The target is thioredoxin from Halarchaeum, possibly a single domain of the protein, and the binder is a nanobody (VHH) of 120 residues.

Target sequence: MAEREPDEIESLRAKRREDLIETAEAPSTPDDPVYVNSQSELEEAVGEYDVVLVDFYADWCGPCRMLEPVLESLATKTDAAVVKVDIEQNQPLATQYGVQGIPNVVVFANGEPVERVVGVRDEDYYANLVSEAGR

Starting nanobody: DVQLVESGGGLVQPGGSLRLSCAASGDAFGIIKMGWYRQAPGKQRELVATIPRNVPNQYADSVKGRFTISRDNAKNTVYLQMNSLRPEDTAVYYCNAYRERDPYGHDFYWGQGTLVTVSS

Structure prediction before any mutation:
Amino acid sequence: MAEREPDEIESLRAKRREDLIETAEAPSTPDDPVYVNSQSELEEAVGEYDVVLVDFYADWCGPCRMLEPVLESLATKTDAAVVKVDIEQNQPLATQYGVQGIPNVVVFANGEPVERVVGVRDEDYYANLVSEAGR
Amino acid sequence: DVQLVESGGGLVQPGGSLRLSCAASGDAFGIIKMGWYRQAPGKQRELVATIPRNVPNQYADSVKGRFTISRDNAKNTVYLQMNSLRPEDTAVYYCNAYRERDPYGHDFYWGQGTLVTVSS
């Protein structure tokens, strides 16, 4: 079985972006983060968009602040929506998703959690996860 | 790992007082914030008080003026002095702690909880 070439992978990514553009007038993802404060709000948000990055954070958390511009950039440069959950106000949600440290980003694809990132990573790390989740 | 052990819960009459303790042990170096949450029957866990390293303590509106959080840094222990207790303060009280893991993240830990019952 032949191995897939890097150019082939890039072509598949380009085709997916082209297909999204050709569907025309599909709602774009929000440029700004969406803040949720309940299970039902979270379920609605992760179900509305194909790929969602859910950021579990706290206001006093320095690394969480380092992550903010990264996620804002991803929200504008990719099809991912960014959702934010304050863990001090939403302990049941943090517990439900097994959050034991912050920042904690859970990647959702089509309403289901598919990846978890603990701690701050660079933008390319998240961008790759968004691309993989969108396939 | 960090272990948190709460103590001091019990049965008390309205208007009474209790003092809760939460001792952190194990790999407790780097704890930067501790606090208390509570969960009443049939309700969600809610923040009661926090004692962060570099900013003022914070309290839920429902306990301001009645509860005081304090810290003994040498023992990695946090206390919650609860005065003028009311039946609505009945809950399991949980201690938590946030520990600096590295410049890119914090871990946090929970205790097992201690029951406070306020009834006449």
């Amino acid at each position: 079985m032949a191995e897939r070439e890097p150019d082939e992978i890039e072509s598949l990514r380009a085709k997916r972006r082209e297909d999204l553009i050709e569907t025309a007038e599909a709602p774009s993802t929000p440029d700004d983060p969406v803040y949720v404060n309940s299970q039902s709000e979270l379920e609605e948000a992760v179900g509305e968009y194909d790929v969602v990055l859910v950021d579990f954070y706290a206001d006093w958390c320095g690394p969480c602040r380092m992550l903010e511009p990264v996620l804002e950039s991803l929200a504008t440069k990719t099809d991912a929506a960014v959702v934010k959950v304050d863990i001090e106000q939403n302990q049941p949600l943090a517990t439900q998703y097994g959050v034991q440290g912050i920042p904690n980003v859970v990647v959702f694809a089509n309403g289901e959690p598919v990846e978890r990132v603990v701690g701050v990573r660079d933008e390319d790390y998240y961008a790759n996860l968004v691309s993989e989740a969108g396939r | 790992d960090v272990q948190l052990v709460e103590s001091g819960g019990g049965l008390v009459q309205p208007g009474g007082s209790l003092r809760l303790s939460c001792a952190a042990s194990g790999d407790a170096f780097g704890i930067i914030k501790m606090g208390w949450y509570r969960q009443a029957p049939g309700k969600q866990r809610e923040l009661v008080a926090t004692i962060p390293r570099n900013v003022p303590n914070q309290y839920a509106d429902s306990v301001k003026g009645r509860f005081t959080i304090s810290r003994d840094n040498a023992k990695n222990t946090v206390y919650l002095q609860m005065n003028s207790l009311r039946p609505e303060d009945t809950a399991v009280y949980y201690c938590n702690a946030y520990r600096e893991r590295d410049p890119y993240g914090h871990d946090f830990y929970w205790g097992q909880g201690t029951l406070v019952t306020v009834s006449s």

The site centres on target Trp60 and the Cys61-Gly62-Pro63 segment, flanked by a largely nonpolar surface of Ile87, Val99 to Pro103 and Val118 to Val120. Target Asp86, Glu88 and Gln89 form a polar, acidic edge. Numbering runs sequentially along each chain and follows no antibody scheme.

In the starting design, the nanobody's CDR3 lies along the nonpolar surface, where Tyr104, His106 and Phe108 make backbone hydrogen bonds to target Val120, Ile102 and Gln100, respectively. Its framework meets target Glu88, Gln91 and Pro92. All structures and outcomes here come from computer prediction, with nothing measured in the lab. Each mutant is made from the working design, the best so far, and compared with it.

The first mutant is Phe108His, in CDR3, and its predicted effect is strongly negative. Phe108 rests against target Ile87 and Val99 to Gly101, whereas with histidine no reliable complex is predicted. A polar ring may be costly to bury on this patch.

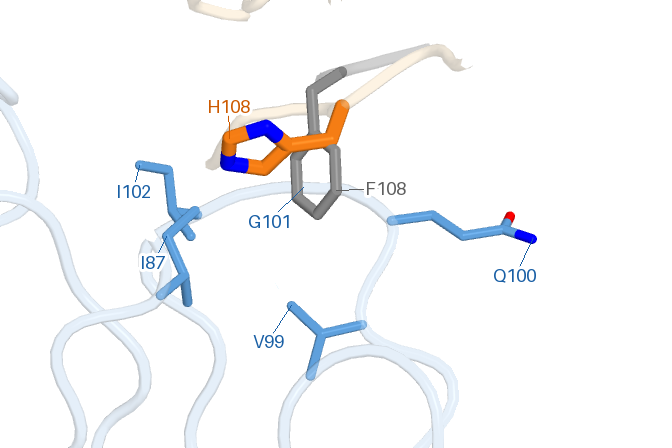
Phe108His overlaid on the earlier pose near target Ile87 and Val99 to Ile102, with the old side chain gray, the new one orange and target residues blue. Here and below, any dashes link polar atoms that lie close in one sampled model; some don't hold up in repeat predictions, and the text doesn't count them.

Phe108Asp also has a strongly negative predicted effect. The binding mode becomes uncertain, plausibly because the same patch offers no positive partner for a carboxylate. Phe108 stays for now.

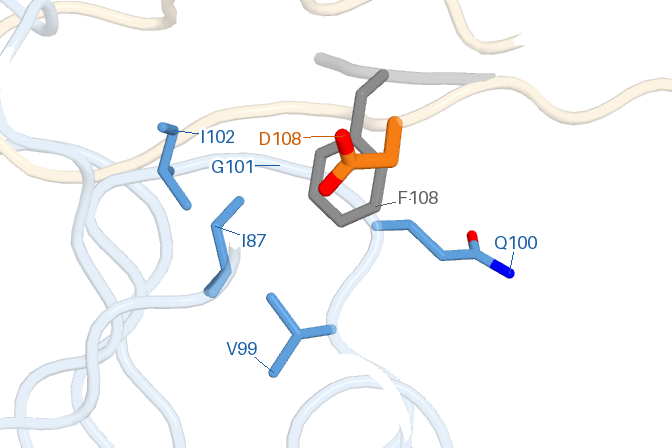
Phe108Asp overlaid on the earlier pose, beside target Ile87 and Val99 to Ile102.

For Lys33Ala/Gly105Leu/His106Asp/Phe108Gly, the predicted effect is strongly negative. The swaps remove CDR1's salt bridge to target Glu88, enlarge residue 105, strip the ring from 108 and put a charge where His106 meets target Trp60, Cys61 and Pro63. No dependable pose results, and this mutant alone cannot say which swap is responsible.

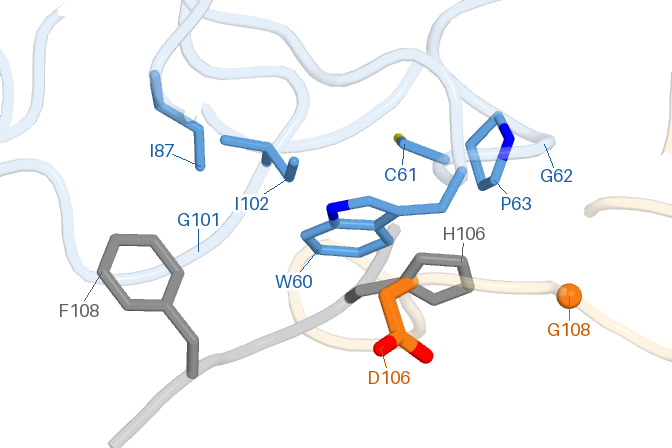
His106Asp and Phe108Gly among target Trp60 to Pro63, Ile87, Gly101 and Ile102.

Tyr98Leu, in CDR3, is strongly negative in the prediction. The tyrosine lies against target Trp60, Ile87 and Ile102, and without it the nanobody has no well-defined placement. Leucine is hydrophobic too, so the broad aromatic face is probably what is missed.

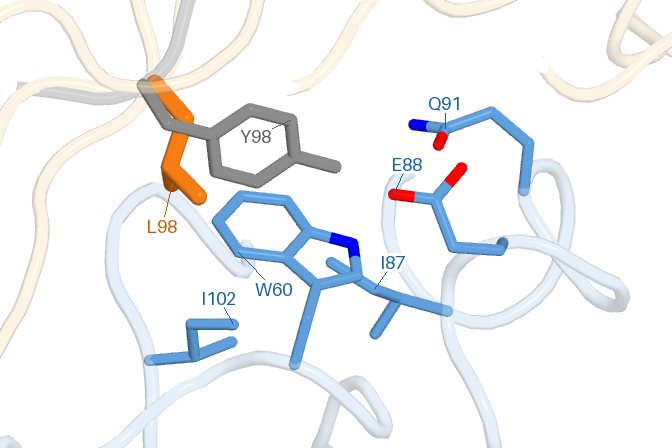
Tyr98Leu with target Trp60, Ile87, Glu88, Gln91 and Ile102.

Gly105Leu on its own has a positive predicted effect. Glycine only grazes the target, while leucine settles against its Gly101, Ile102, Val118 and Gly119, apparently covering unused nonpolar surface. Binder Ile32 also comes to rest on target Trp60. This mutant becomes the working design.

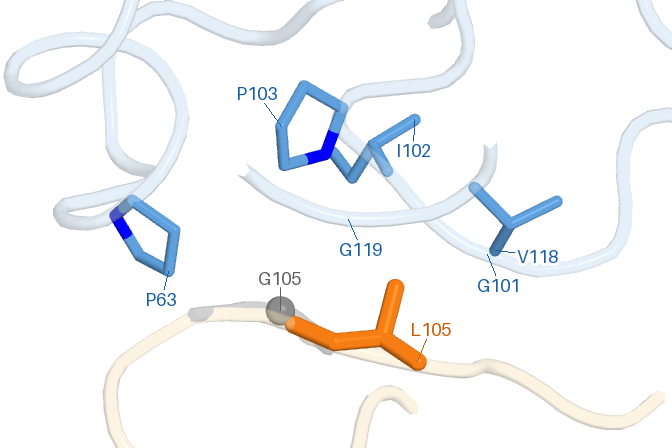
Gly105Leu with target Pro63, Gly101 to Pro103, Val118 and Gly119.

With Tyr104Pro, the predicted effect is negative. The CDR3 tyrosine contacts target Met66 and Val120, but proline, which has no backbone NH, loses the hydrogen bond to Val120 and sits on target Pro63 instead. Neighbouring Leu105 slips off target Ile102 and Gly119, suggesting that residue 104 holds this stretch of loop in place.

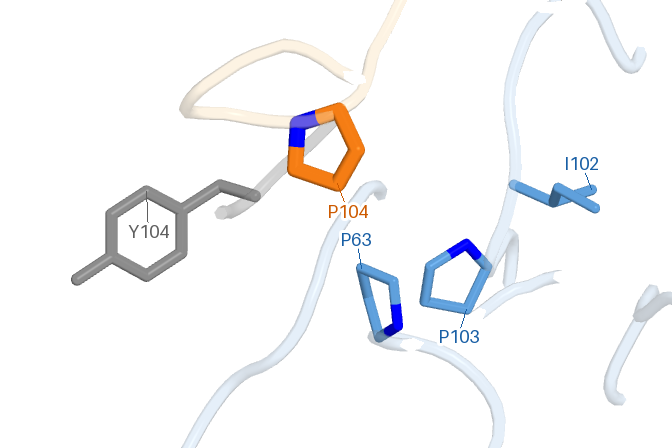
Tyr104Pro near target Pro63, Ile102 and Pro103, with the old binder overlaid on the new pose.

Next comes Phe108Gly alone, and the predicted effect is strongly positive. The ring's contacts go, but the backbone hydrogen bond to target Gln100 survives. In CDR2, Pro52 and Asn54 now lie against target Trp60, and Asn54 hydrogen-bonds to its backbone. Removing bulk may let the nanobody seat itself better, without burying a polar group as histidine or aspartate would. Gly108 joins Leu105 in the working design.

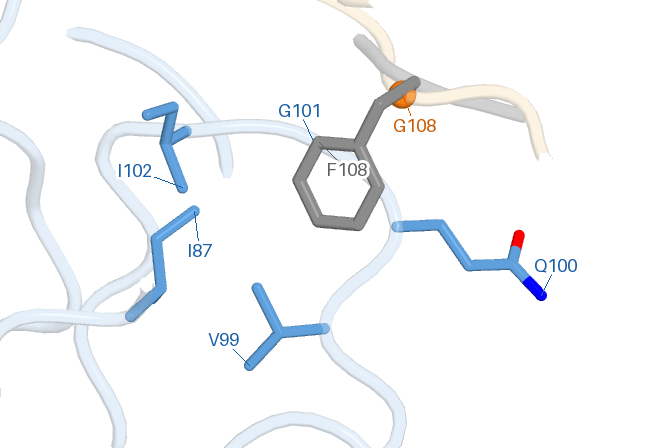
Phe108Gly beside target Ile87 and Val99 to Ile102.

The predicted effect of Gln58Arg, in CDR2, is neutral. Glutamine just brushes target Gln89, whereas arginine rests on it and forms salt bridges with target Asp86 and Glu88. Binder Thr50 also reaches Glu88, but framework Tyr37 loses its hydrogen bond to that residue. The gains and the loss may cancel, and the swap is not kept.

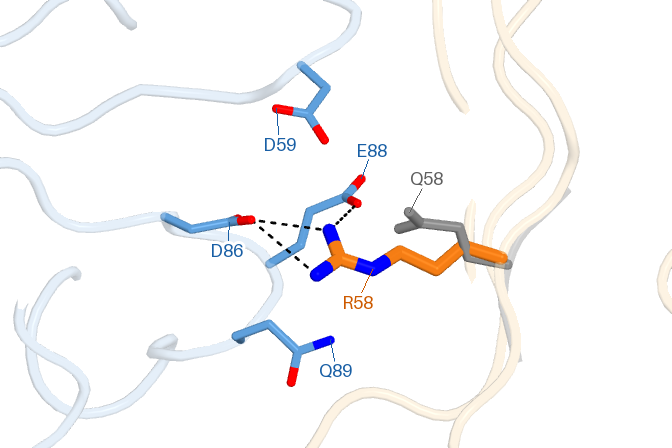
Gln58Arg with target Asp59, Asp86, Glu88 and Gln89.

Asn54Ser/Tyr98Phe/Tyr104Arg/Gly108Pro gives a negative predicted effect. Phe98 preserves the tyrosine's contacts, but Ser54 largely lets go of target Trp60, and Pro108 loses the backbone bond to target Gln100. Arg104 keeps its bond to target Val120, yet leaves Met66 and brings a positive charge close to target Arg121. Any of these losses, or the repulsion, could contribute.

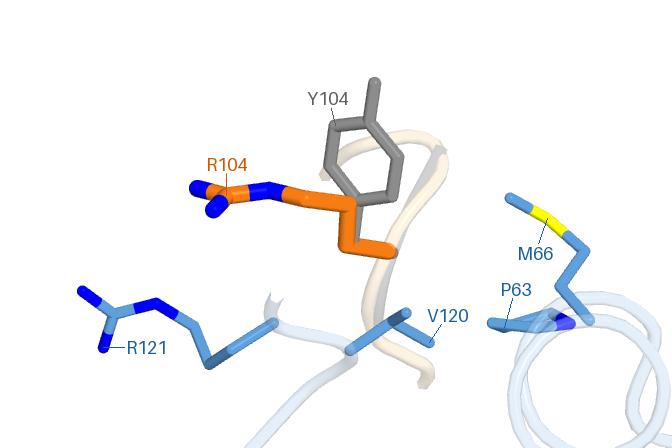
Tyr104Arg with target Pro63, Met66, Val120 and Arg121.

The prediction for Tyr98Trp/Leu105Ile/Asp107Glu/Gly108Tyr is strongly negative. Trp98 adds a contact with target Glu88, and residue 107 stays peripheral. Ile105 holds target Val118 and Gly119 but misses Gly101 and Ile102. Tyr108 returns a ring to target Ile87 and Val99, even bonding to the Val99 backbone, while binder Pro52 and Asn54 leave target Trp60. This fits the idea that bulk at 108 keeps CDR2 away, though the swaps cannot be separated.

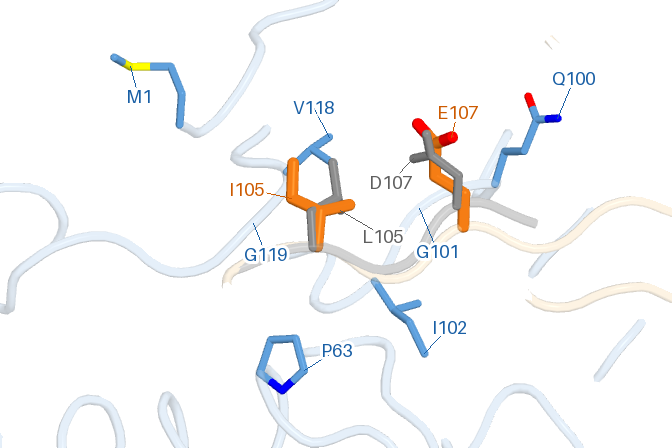
Leu105Ile and Asp107Glu with target Met1, Pro63, Gln100 to Ile102, Val118 and Gly119.

His106Val is neutral in its predicted effect. Valine retains the contacts with target Trp60 and Pro63 and the backbone bond to Ile102. It no longer reaches target Cys61, and binder Tyr98 loses touch with Ile102. The histidine ring thus seems dispensable if a compact nonpolar group replaces it. The working design keeps His106.

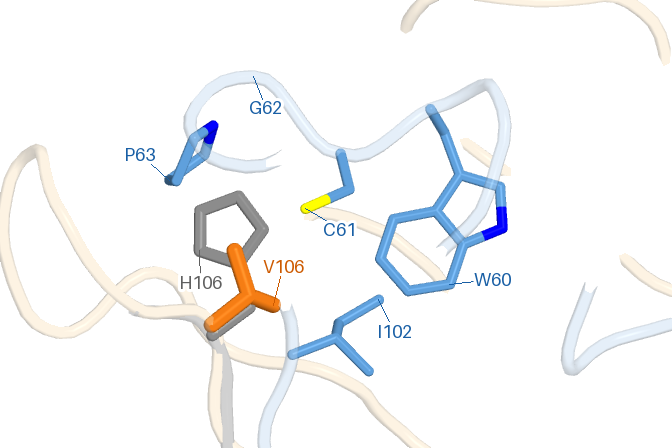
His106Val against target Trp60 to Pro63 and Ile102.

For Lys33Ala/Gln58Arg/Tyr98Trp/Asp107Val, the predicted effect is positive. Ala33 still touches target Trp60 but gives up the salt bridge to Glu88. Arg58 pairs with target Asp86 and Glu88, and binder Thr50 replaces Tyr37 as a hydrogen-bond partner of Glu88. Trp98 keeps the tyrosine's contacts and extends to target Gln100 and Gly101, perhaps using room left by Gly108. Val107 remains at the margin.

Arg58 alone was neutral, so the gain probably needs the other swaps, though none can be singled out. All four enter the working design. It now carries Ala33, Leu105 and Gly108, which leaves His106Asp as the main suspect in the earlier mutant that shared them.

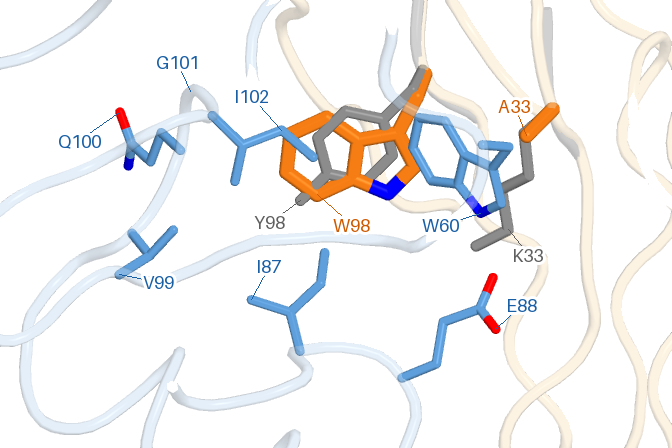
Tyr98Trp and Lys33Ala with target Trp60, Ile87, Glu88 and Val99 to Ile102.

Ile32Tyr/Asn54Leu/Pro103Gln/Tyr104Gln has a strongly negative predicted effect. It alters binder Ile32 and Asn54, both on target Trp60, and removes the ring lying on target Met66 and Val120. Replacing binder Pro103, which scarcely meets the target, may also loosen CDR3. With no trustworthy pose, the cause stays open.

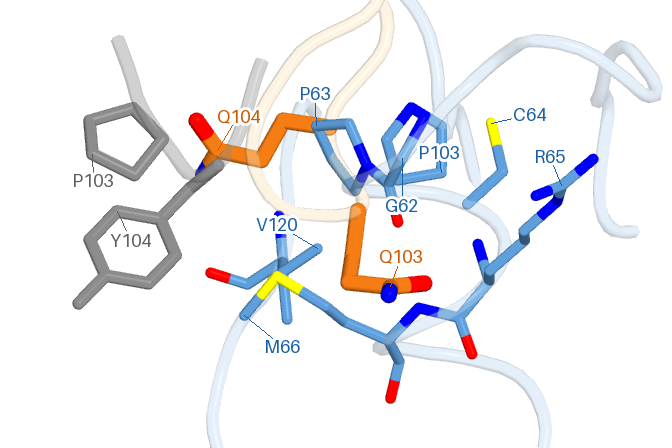
Tyr104Gln and Pro103Gln overlaid on the earlier pose, near target Gly62 to Met66, Pro103 and Val120.

Ile32Leu/Thr50Arg/Pro103Phe/Leu105Gln is likewise predicted to be strongly negative, and no convincing complex forms. Gln105 puts a polar amide where leucine covered target Ile102 and Val118, and Arg50 may crowd binder Arg58 at target Glu88. Both are guesses, since residues 32 and 103 change too.

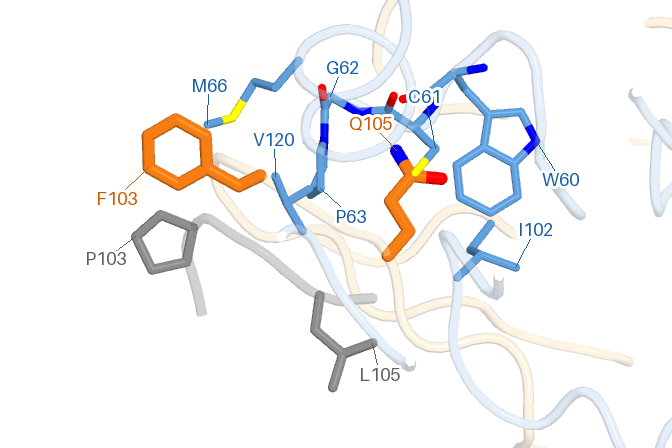
Leu105Gln and Pro103Phe overlaid on the earlier pose, near target Trp60 to Pro63, Met66, Ile102 and Val120.

With Arg58Tyr/Trp98Met/Leu105Phe/His106Leu, the predicted effect is strongly negative. Phe105 and Leu106 maintain their predecessors' contacts, with Leu106 also leaning on target Ile102. Tyr58, however, trades the salt bridges for a hydrogen bond to target Gln89, and Met98 reaches only target Trp60 and Ile102. Binder Asn54 and Val55 come away from Trp60. The losses point towards positions 58 and 98 without isolating either.

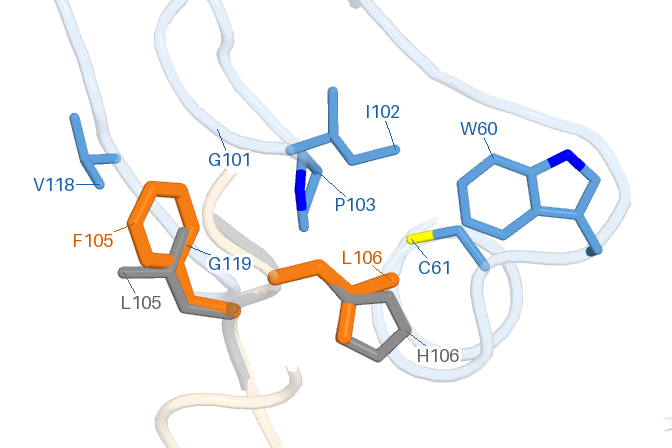
His106Leu and Leu105Phe with target Trp60, Cys61, Gly101 to Pro103, Val118 and Gly119.

The best design overall is therefore Lys33Ala/Gln58Arg/Tyr98Trp/Gly105Leu/Asp107Val/Phe108Gly. Its interface is confidently modelled, and the predicted effect relative to the start is strongly positive.

Final nanobody: DVQLVESGGGLVQPGGSLRLSCAASGDAFGIIAMGWYRQAPGKQRELVATIPRNVPNRYADSVKGRFTISRDNAKNTVYLQMNSLRPEDTAVYYCNAWRERDPYLHVGYWGQGTLVTVSS

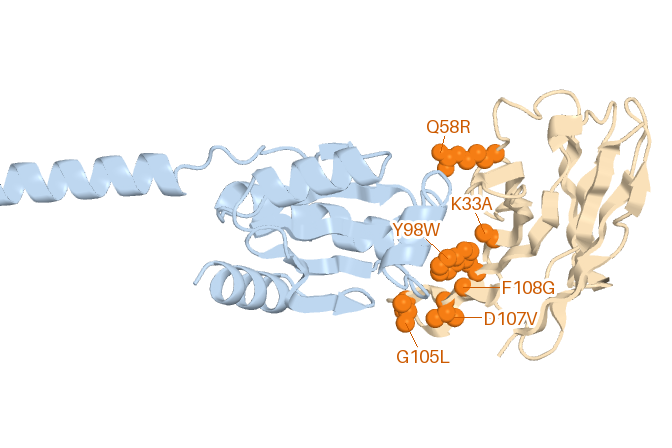
The whole final complex, with the target pale blue, the binder pale orange and side chains that differ from the start as orange spheres.

Against this thioredoxin, the predictions favor a CDR3 whose backbone at 104, 106 and 108 hydrogen-bonds to target Val120, Ile102 and Gln100. The preferred side chains are an aromatic at 98, tyrosine at 104, leucine at 105, histidine or valine at 106, and glycine at 108. Binder Ile32, Ala33, Pro52, Asn54 and Val55 surround target Trp60, while Thr50 and Arg58 meet the acidic edge, although those salt bridges bring no predicted gain on their own.

The predictions disfavor histidine or aspartate at 108, leucine at 98 and proline at 104. Evidence from combined swaps, which is less certain, also argues against a negative charge at 106, a polar residue at 105, a positive charge near target Arg121, restoring bulk at 108, and anything that draws CDR2 away from target Trp60.